# Fitting a nanobody to a butterfly lipocalin

How can a binder hold a surface made mostly of loops, where oily side chains lie among charges and amides? It has to cover the hydrophobic patches without leaving buried polar groups short of partners. Here a nanobody faces that problem on a lipocalin/cytosolic fatty-acid binding domain-containing protein from Papilionoidea. All structures and outcomes are computed predictions, untested by experiment.

Target sequence: MYKNMVILFLFKIVQSQILQFGNCSNITTMDYFQIDKFLGKWYVIEQYPVWYEEDGHCAFKVFELCERRVRIQSGYVKDKIQYIVTVNSTYYSGDDAIFEIEKNNIDPVGVPLSVITTDYANYSLLYGCRVNENLQLKYMTAWILSRSLTLSPDILETAYRELNAIPDASSGYLQTVDHNESKCAYQWTAEIHAVNTSTND

Starting nanobody: QLQLVETGGGLVKPGGSLRLSCVVSGFPVLLHIMAWVRQAPGKELEWVSSIFDAFDSAYYEDSVKGRFTISTDNAKNTLYLQMSSLKPEDTAVYYCARDAFPGFPSKYWGQGTQVTVSS

Structure prediction before any mutation:
Amino acid sequence: MYKNMVILFLFKIVQSQILQFGNCSNITTMDYFQIDKFLGKWYVIEQYPVWYEEDGHCAFKVFELCERRVRIQSGYVKDKIQYIVTVNSTYYSGDDAIFEIEKNNIDPVGVPLSVITTDYANYSLLYGCRVNENLQLKYMTAWILSRSLTLSPDILETAYRELNAIPDASSGYLQTVDHNESKCAYQWTAEIHAVNTSTND
Amino acid sequence: QLQLVETGGGLVKPGGSLRLSCVVSGFPVLLHIMAWVRQAPGKELEWVSSIFDAFDSAYYEDSVKGRFTISTDNAKNTLYLQMSSLKPEDTAVYYCARDAFPGFPSKYWGQGTQVTVSS
Repeated sequence: MYKNMVILFLFKIVQSQILQFGNCSNITTMDYFQIDKFLGKWYVIEQYPVWYEEDGHCAFKVFELCERRVRIQSGYVKDKIQYIVTVNSTYYSGDDAIFEIEKNNIDPVGVPLSVITTDYANYSLLYGCRVNENLQLKYMTAWILSRSLTLSPDILETAYRELNAIPDASSGYLQTVDHNESKCAYQWTAEIHAVNTSTND
Repeated sequence: QLQLVETGGGLVKPGGSLRLSCVVSGFPVLLHIMAWVRQAPGKELEWVSSIFDAFDSAYYEDSVKGRFTISTDNAKNTLYLQMSSLKPEDTAVYYCARDAFPGFPSKYWGQGTQVTVSS
């Protein structure tokens, strides 16, 4: 009776985001993470819903090292417009495989991205969680990334098992990203750069 | 059904103050990113401010920082924009929106309320 169905019913209206009651679980990230091998372009194969990408297609991420920061570009196509959303993150070489993201005017939650696993050449599994402890409410994110537009069923099943091993995470929340060439065509590019938290606070 | 209704606009002298209200039905403002956007005559829509109250996050366009304050009252499911030190350049129709993203319009927004700042 205490299935995720009760939680999903309570958040039916907010199904464009993965919100759950409870705290974030401790995350075990990939050992010996090599940022230099991880950089570059990744296509999003499946992801948890992202509120600003609703009805988008052909999603991808580009990770680029800029001085002491990793710049993360999230791209998608909607209605013949390619949107490129750029966020800066902090990553310290030799630390856990986590990209720290400050809250900003595009991503007001600022969910950190943890690299759960990657083989660098084919796929990556990313997961993020941020909690408001006063409300006992957490925002969860996840991405299954590929260097190619597709990912073999065997690798995808492995990624599902790895995601499902994280407490409260579920491969059932993933949405498939459509990379059909006709939906990836665009005529215009909109470049959007995140700006950190307002000083009015 | 989703409904966003803005009120509180009007005519005010430069340096004056107004508080805009947006009464929301159909979803809880606490659990969504809410925004104010505005459109001055003959100009494109401009993002003004966003709030994600569940995560204590509020953001402002540079020209309104320190003058405008976005807030919510979750008991009334209402979004507010407190505007002070108003300038003629703030003259616009102000819209309440859900899931507004800087640089382009939201799918969910109200009818707007007119704010006019003039002597």

Numbering runs sequentially along each chain, without an antibody scheme, and CDR1, CDR2 and CDR3 are the nanobody's binding loops. Each variant is built on and compared with the reference, the best design so far.

## The CDR1 and CDR2 side

Q: What happens with p.Leu31Phe and p.Ile33Tyr, both in CDR1?

A: The modelled interaction gets weaker, so the starting design remains the reference. Binder Leu31 grazes target Val14, Gln17, Leu19 and Leu137, while binder Ile33 rests against target Trp51 and Pro108. Both swaps add bulk, but the variant cannot be placed reliably, leaving the cause open.

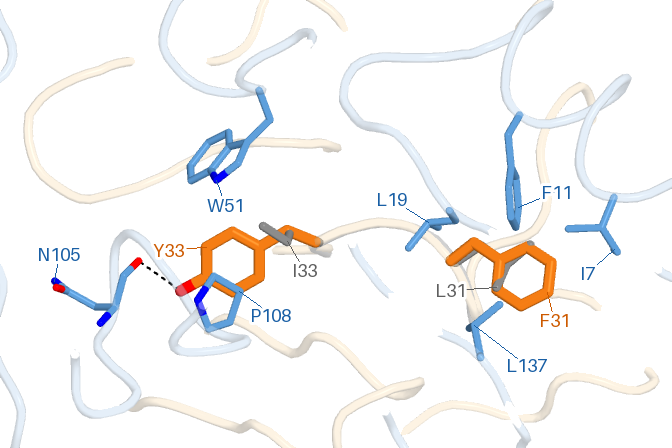
The swaps p.Leu31Phe and p.Ile33Tyr, with old side chains gray, new ones orange and target residues, including Leu19, Trp51 and Pro108, blue. Here and below, any dashes link polar atoms that lie close in one sampled model; the description keeps to bonds found in a majority of the models.

Q: How do p.His32Tyr in CDR1 and p.Ala58Thr in CDR2 fare?

A: They bring a predicted loss and are dropped. Binder His32 only brushes target Ile13 and Val14, as binder Ala58 does target Thr197. Such light contacts do not explain the result, and the new arrangement is uncertain.

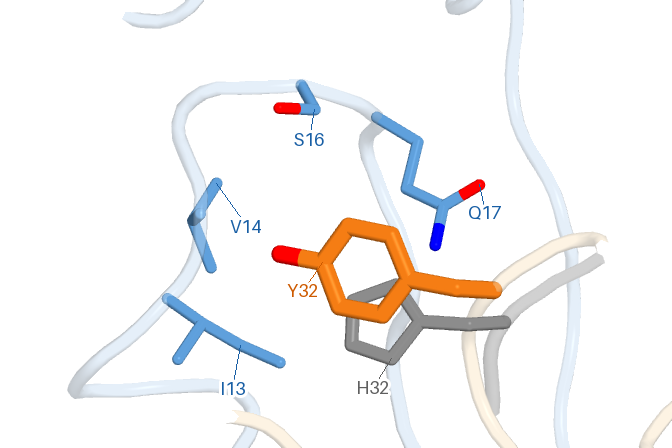
The swap p.His32Tyr, with target Ile13, Val14, Ser16 and Gln17.

Q: What about p.Ala54Ser with p.Tyr59Ile in CDR2?

A: This is a predicted loss, and the reference stands. Binder Ala54 hydrogen-bonds through its backbone to target Asn132. Binder Tyr59 lies across target Lys103, Asn104, Asn105, Pro108 and Thr197, hydrogen-bonding to the backbone there. Branched isoleucine may cover that loop poorly, though no dependable pose shows this.

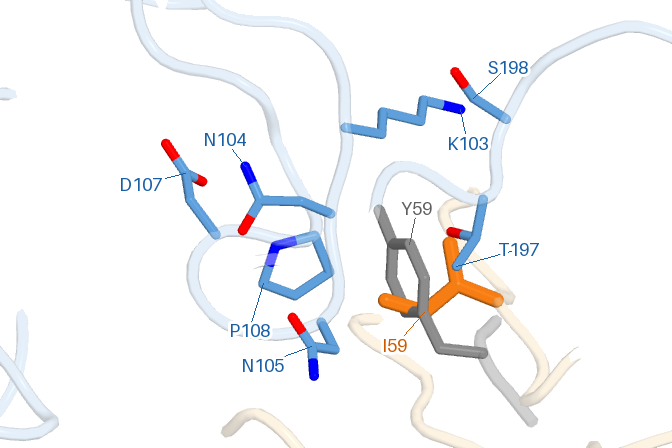
The swap p.Tyr59Ile, with target Lys103, Asn104, Asn105 and Pro108.

Q: What follows from p.Phe27Tyr and p.Leu31Phe in CDR1?

A: A large predicted loss rules the pair out. Binder Phe27 just reaches target Ile13, and binder Leu31 is similarly peripheral. The new contacts are unknown, but both variants carrying Phe31 lose, hinting that a ring fits badly there.

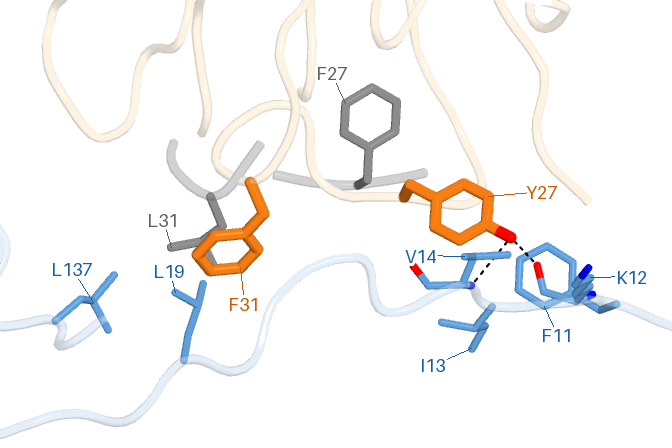
The swaps p.Phe27Tyr and p.Leu31Phe, with target Ile13, Leu19 and Leu137.

## The CDR2 and CDR3 contacts

Q: What do p.Phe52Arg and p.Ser57Ala do in CDR2?

A: The modelled interaction gets much weaker, and neither is kept. Binder Phe52 covers target Pro108, Val109 and Tyr139, while binder Ser57 hydrogen-bonds to the target's Pro108 backbone. No reliable pose emerges, but putting a charge on a hydrophobic patch and removing a bonding hydroxyl could both hurt.

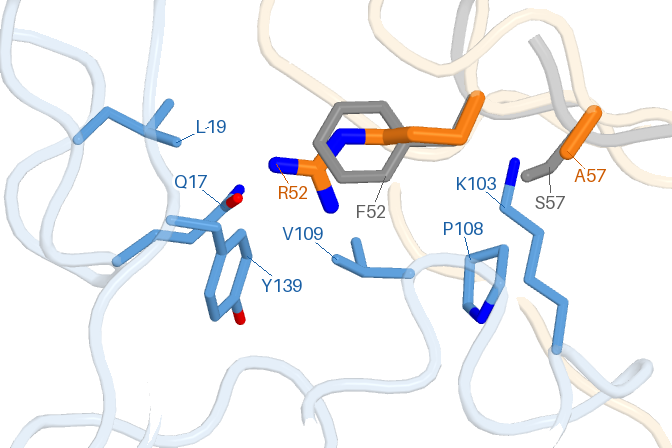
The swaps p.Phe52Arg and p.Ser57Ala, overlaid on the reference pose, with target Pro108, Val109 and Tyr139.

Q: And p.Tyr59His in CDR2 with p.Asp99Met in CDR3?

A: The predicted loss is large, so both are discarded. Binder Asp99 sits against target Trp51, near the like charge of target Glu54. Methionine would remove that repulsion, while histidine offers the target's Asn104 loop a smaller, more polar ring. With the placement uncertain, neither swap can be singled out.

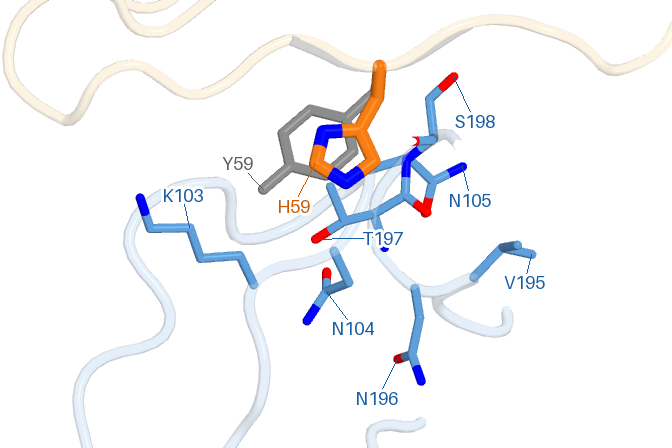
The swap p.Tyr59His, overlaid on the reference pose, with target Lys103, Asn104 and Asn105.

Q: How does p.Leu31Phe in CDR1 combine with p.Phe101Met in CDR3?

A: The modelled interaction weakens sharply, leaving the reference unchanged. Binder Phe101 nestles among target Trp51, Tyr52, Val85, Ile106 and Ile192. Flexible methionine may fill that space less well, but the new geometry is unresolved and binder Phe31 is again a suspect.

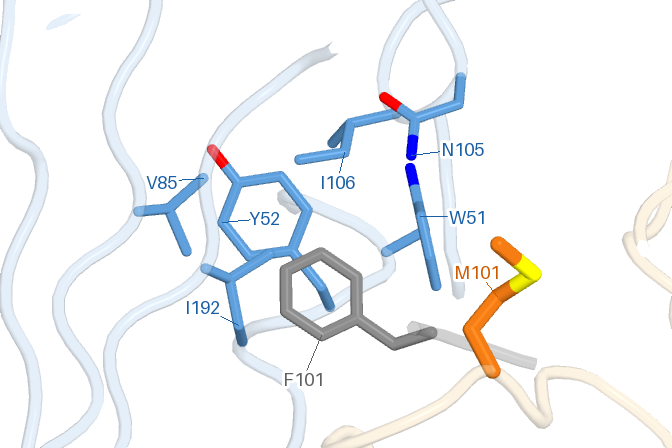
The swap p.Phe101Met, with target Trp51, Tyr52, Ile106 and Ile192.

Q: What comes of p.Tyr59Phe in CDR2 and p.Gly103Val in CDR3?

A: A predicted gain makes this the new reference. Binder Phe59 gives up tyrosine's hydrogen bonds yet still covers the same target loop, suggesting that the ring matters more than the hydroxyl. Binder Val103 meets target Ile192, where glycine had no stable contact. Elsewhere, binder Phe104 reaches target Trp51, and binder Asp99 no longer sits close to target Glu54. Either swap could be responsible.

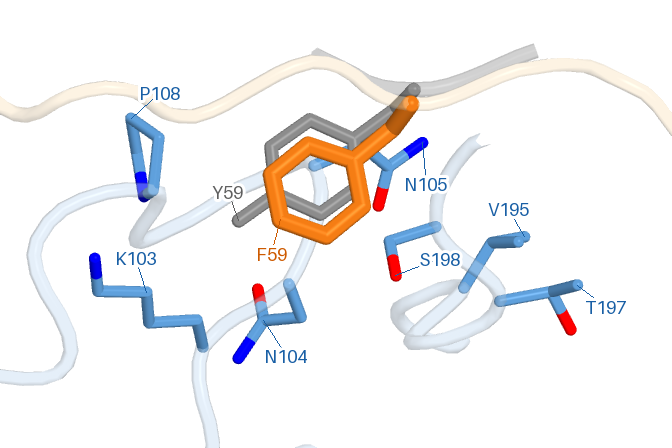
The swap p.Tyr59Phe, with target Lys103, Asn104, Asn105 and Pro108.

## Around target Pro108

Q: What is the effect of p.His32Ser in CDR1 with p.Phe52Val in CDR2?

A: It is a large predicted loss, and both are dropped. Binder Val52 still touches target Pro108 and Val109 but loses target Tyr139, probably for lack of reach. Binder Ser32 loses histidine's faint contact with target Gln17. New contacts from binder Leu31 and Phe55 do not compensate.

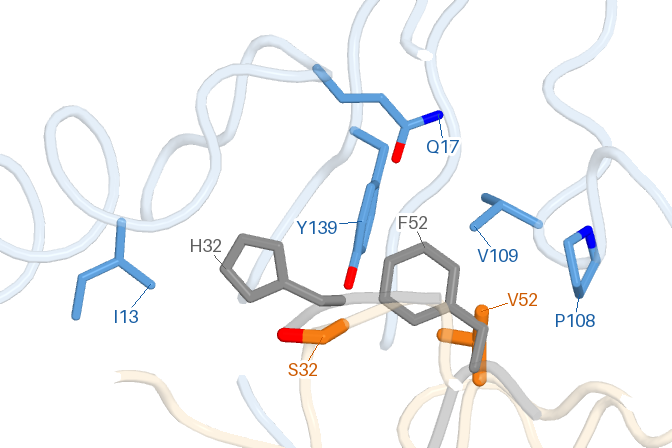
The swaps p.His32Ser and p.Phe52Val, with target Gln17, Pro108, Val109 and Tyr139.

Q: How do p.Ile33Leu in CDR1 and p.Ser57Gly in CDR2 compare with the reference?

A: The modelled interaction is about unchanged, so the reference stays. Binder Leu33 covers target Trp51 and Pro108 as isoleucine does. Binder Gly57 forfeits hydrogen bonds to target Lys103 and the Pro108 backbone, so these may contribute little, unless leucine offsets their loss.

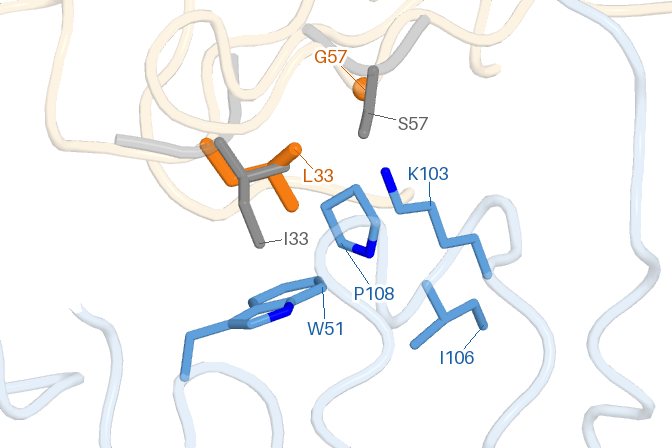
The swaps p.Ile33Leu and p.Ser57Gly, with target Trp51, Lys103 and Pro108.

Q: What about p.Phe59Ile in CDR2 with p.Phe101Gly in CDR3?

A: The modelled interaction gets far weaker, and neither carries forward. Binder Ile59 touches target Asn105 and Thr197 but lets go of Lys103, Asn104 and Pro108. Binder Gly101 merely skims target Trp51, whereas the ring pressed against target Ile106 and Ile192. Lost packing at both sites probably contributes.

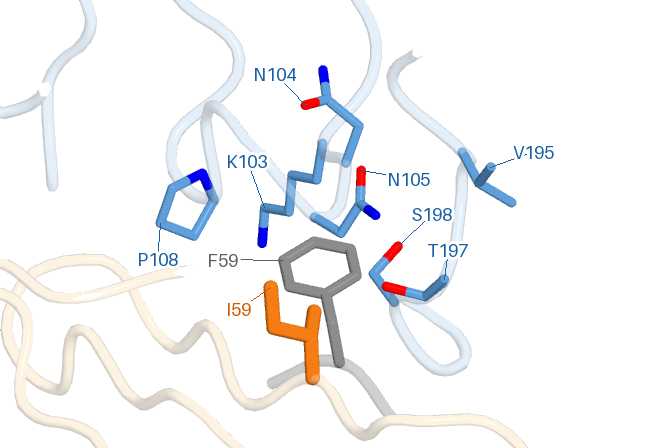
The swap p.Phe59Ile, with target Lys103, Asn105, Pro108 and Thr197.

Q: What happens with the adjacent CDR2 swaps p.Phe55Ile and p.Asp56Phe?

A: A large predicted loss leaves the reference in place. Binder Phe55 fits among target residues including Leu19, Val109, Val131, Leu137 and Tyr139, while binder Asp56 hardly reaches target Lys103 and Asn132. Moving the ring one position may leave that largely hydrophobic patch underfilled, although the new pose is too uncertain to tell.

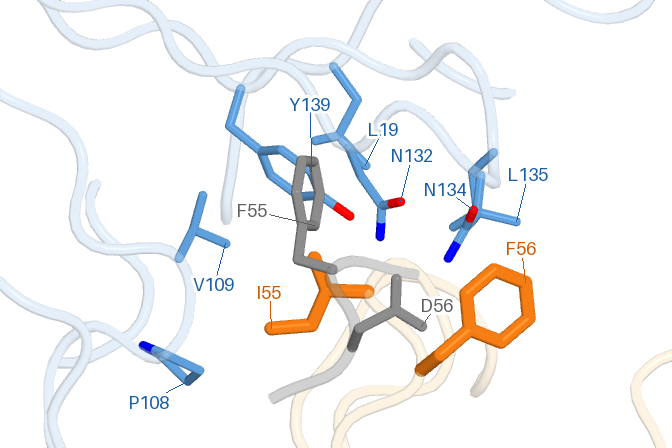
The swaps p.Phe55Ile and p.Asp56Phe, with target Leu19, Val109, Asn132 and Tyr139.

## CDR1 and its neighbouring loops

Q: How does p.Ile33Tyr in CDR1 fare alongside p.Phe101Tyr in CDR3?

A: The modelled interaction gets stronger, and both swaps join the reference. Binder Tyr33 retains target Trp51 and Pro108 and extends to Asn105, hydrogen-bonding to its backbone. Binder Tyr101 keeps target Ile106 but loses Ile192. The added bond is a plausible cause, and the earlier loss with binder Tyr33 may reflect its partner, Phe31.

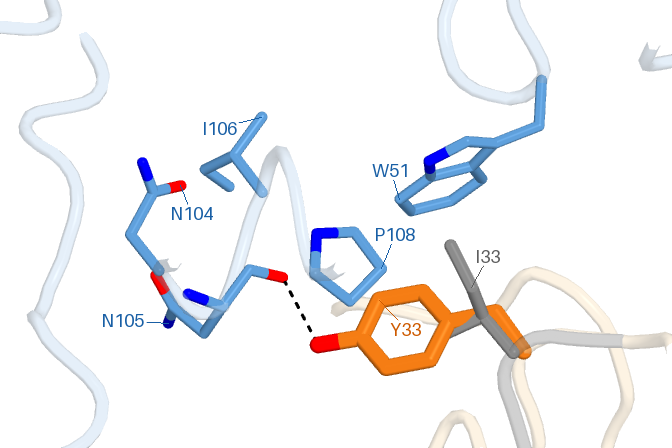
The swap p.Ile33Tyr, with target Trp51, Asn105 and Pro108.

Q: What do p.His32Tyr and p.Tyr33Pro do in CDR1?

A: They cause a large predicted loss and are discarded. Binder Pro33 still meets target Trp51 and Pro108, but the contact and bond with Asn105 vanish. Proline may also constrain the loop. Binder Tyr32 touches target Val14 more lightly than histidine does.

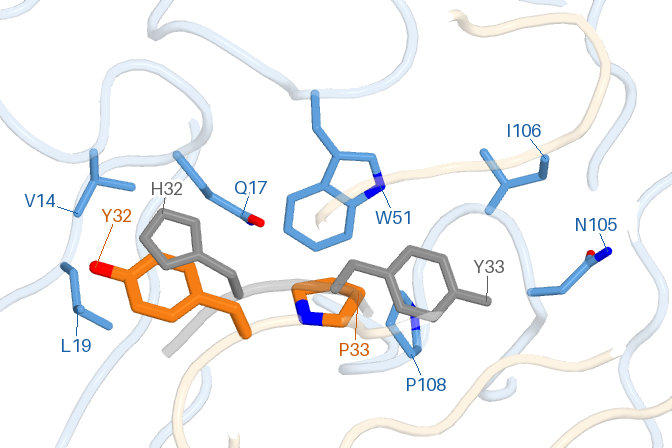
The swaps p.His32Tyr and p.Tyr33Pro, with target Val14, Trp51, Asn105 and Pro108.

Q: And p.Phe27Pro in CDR1 with p.Ala54Ile in CDR2?

A: The modelled interaction gets weaker, so the reference holds. Binder Pro27 gains target Phe9, and binder Ile54 keeps its backbone bond while adding packing against target Asn132, Leu135 and Leu137. However, the nanobody shifts, and its Leu31, Phe55 and Phe104 lose contacts with target Gln17, Leu19 and Trp51, respectively. Those losses may outweigh the local additions.

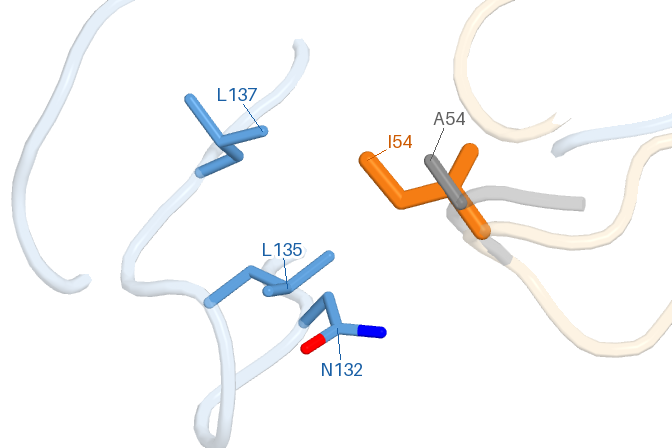
The swap p.Ala54Ile, with target Asn132, Leu135 and Leu137.

Q: What follows from p.Tyr33Ala in CDR1 and p.Pro105Ala in CDR3?

A: The predicted loss is large, and neither is kept. No trustworthy pose results, but alanine lacks the ring and hydroxyl that binder Tyr33 offers target Trp51, Asn105 and Pro108. Binder Pro105 only grazes target Lys78, though it may help shape CDR3.

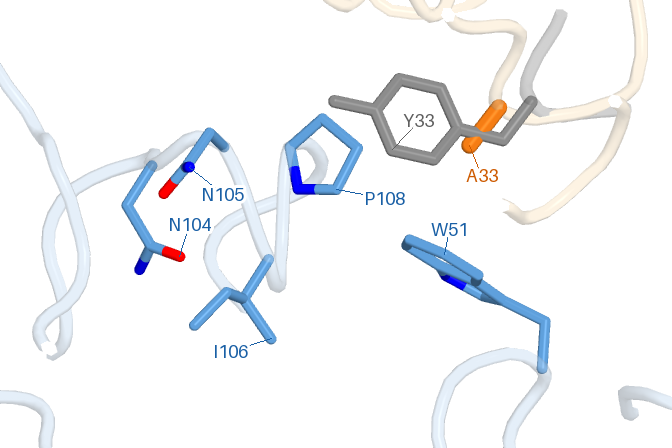
The swap p.Tyr33Ala, with target Trp51, Asn105 and Pro108.

Q: What comes of p.His32Tyr in CDR1 with p.Ser106Gly in CDR3?

A: The pair gives a predicted gain and enters the reference. The contacts do not explain why: binder Tyr32 trades histidine's packing against target Val14 for glancing contact with Val14, Ser16 and Gln17, and binder position 106 has no lasting target contact before or after.

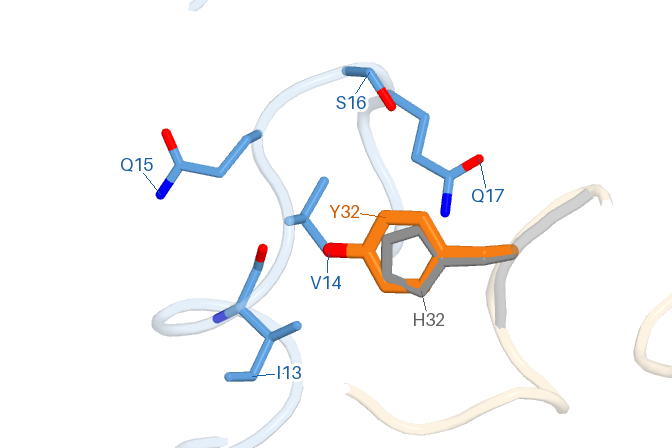
The swap p.His32Tyr, with target Val14, Ser16 and Gln17.

## The whole interface

This last reference is the best design overall, with a confidently modelled interface and a large predicted gain over the start. It carries p.His32Tyr, p.Ile33Tyr, p.Tyr59Phe, p.Phe101Tyr, p.Gly103Val and p.Ser106Gly.

Final nanobody: QLQLVETGGGLVKPGGSLRLSCVVSGFPVLLYYMAWVRQAPGKELEWVSSIFDAFDSAFYEDSVKGRFTISTDNAKNTLYLQMSSLKPEDTAVYYCARDAYPVFPGKYWGQGTQVTVSS

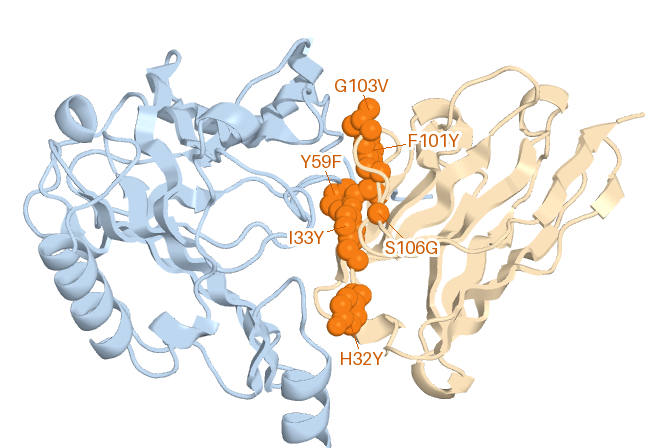
The final complex, with the target pale blue, the binder pale orange and side chains that differ from the start as orange spheres.

The predictions favor aromatic rings around target Pro108 and Val109: binder Phe52 and Phe55 reaching target Tyr139, a six-membered ring at binder position 59, and binder Tyr33 linking target Trp51 to the Asn105 backbone. In CDR3 they favor a ring at 101 against target Ile106, with hydrophobic binder Val103 and Phe104 against target Tyr83 and Ile192. Binder Lys107, never varied, supplies a positive charge for target Glu54 and Asp55.

Because the swaps come in pairs, each preference is an inference. With that caution, the predictions argue against phenylalanine at binder position 31, alanine or proline at 33, smaller or charged replacements for the rings at 52, 55, 59 and 101, and extra packing that displaces the rest of the interface.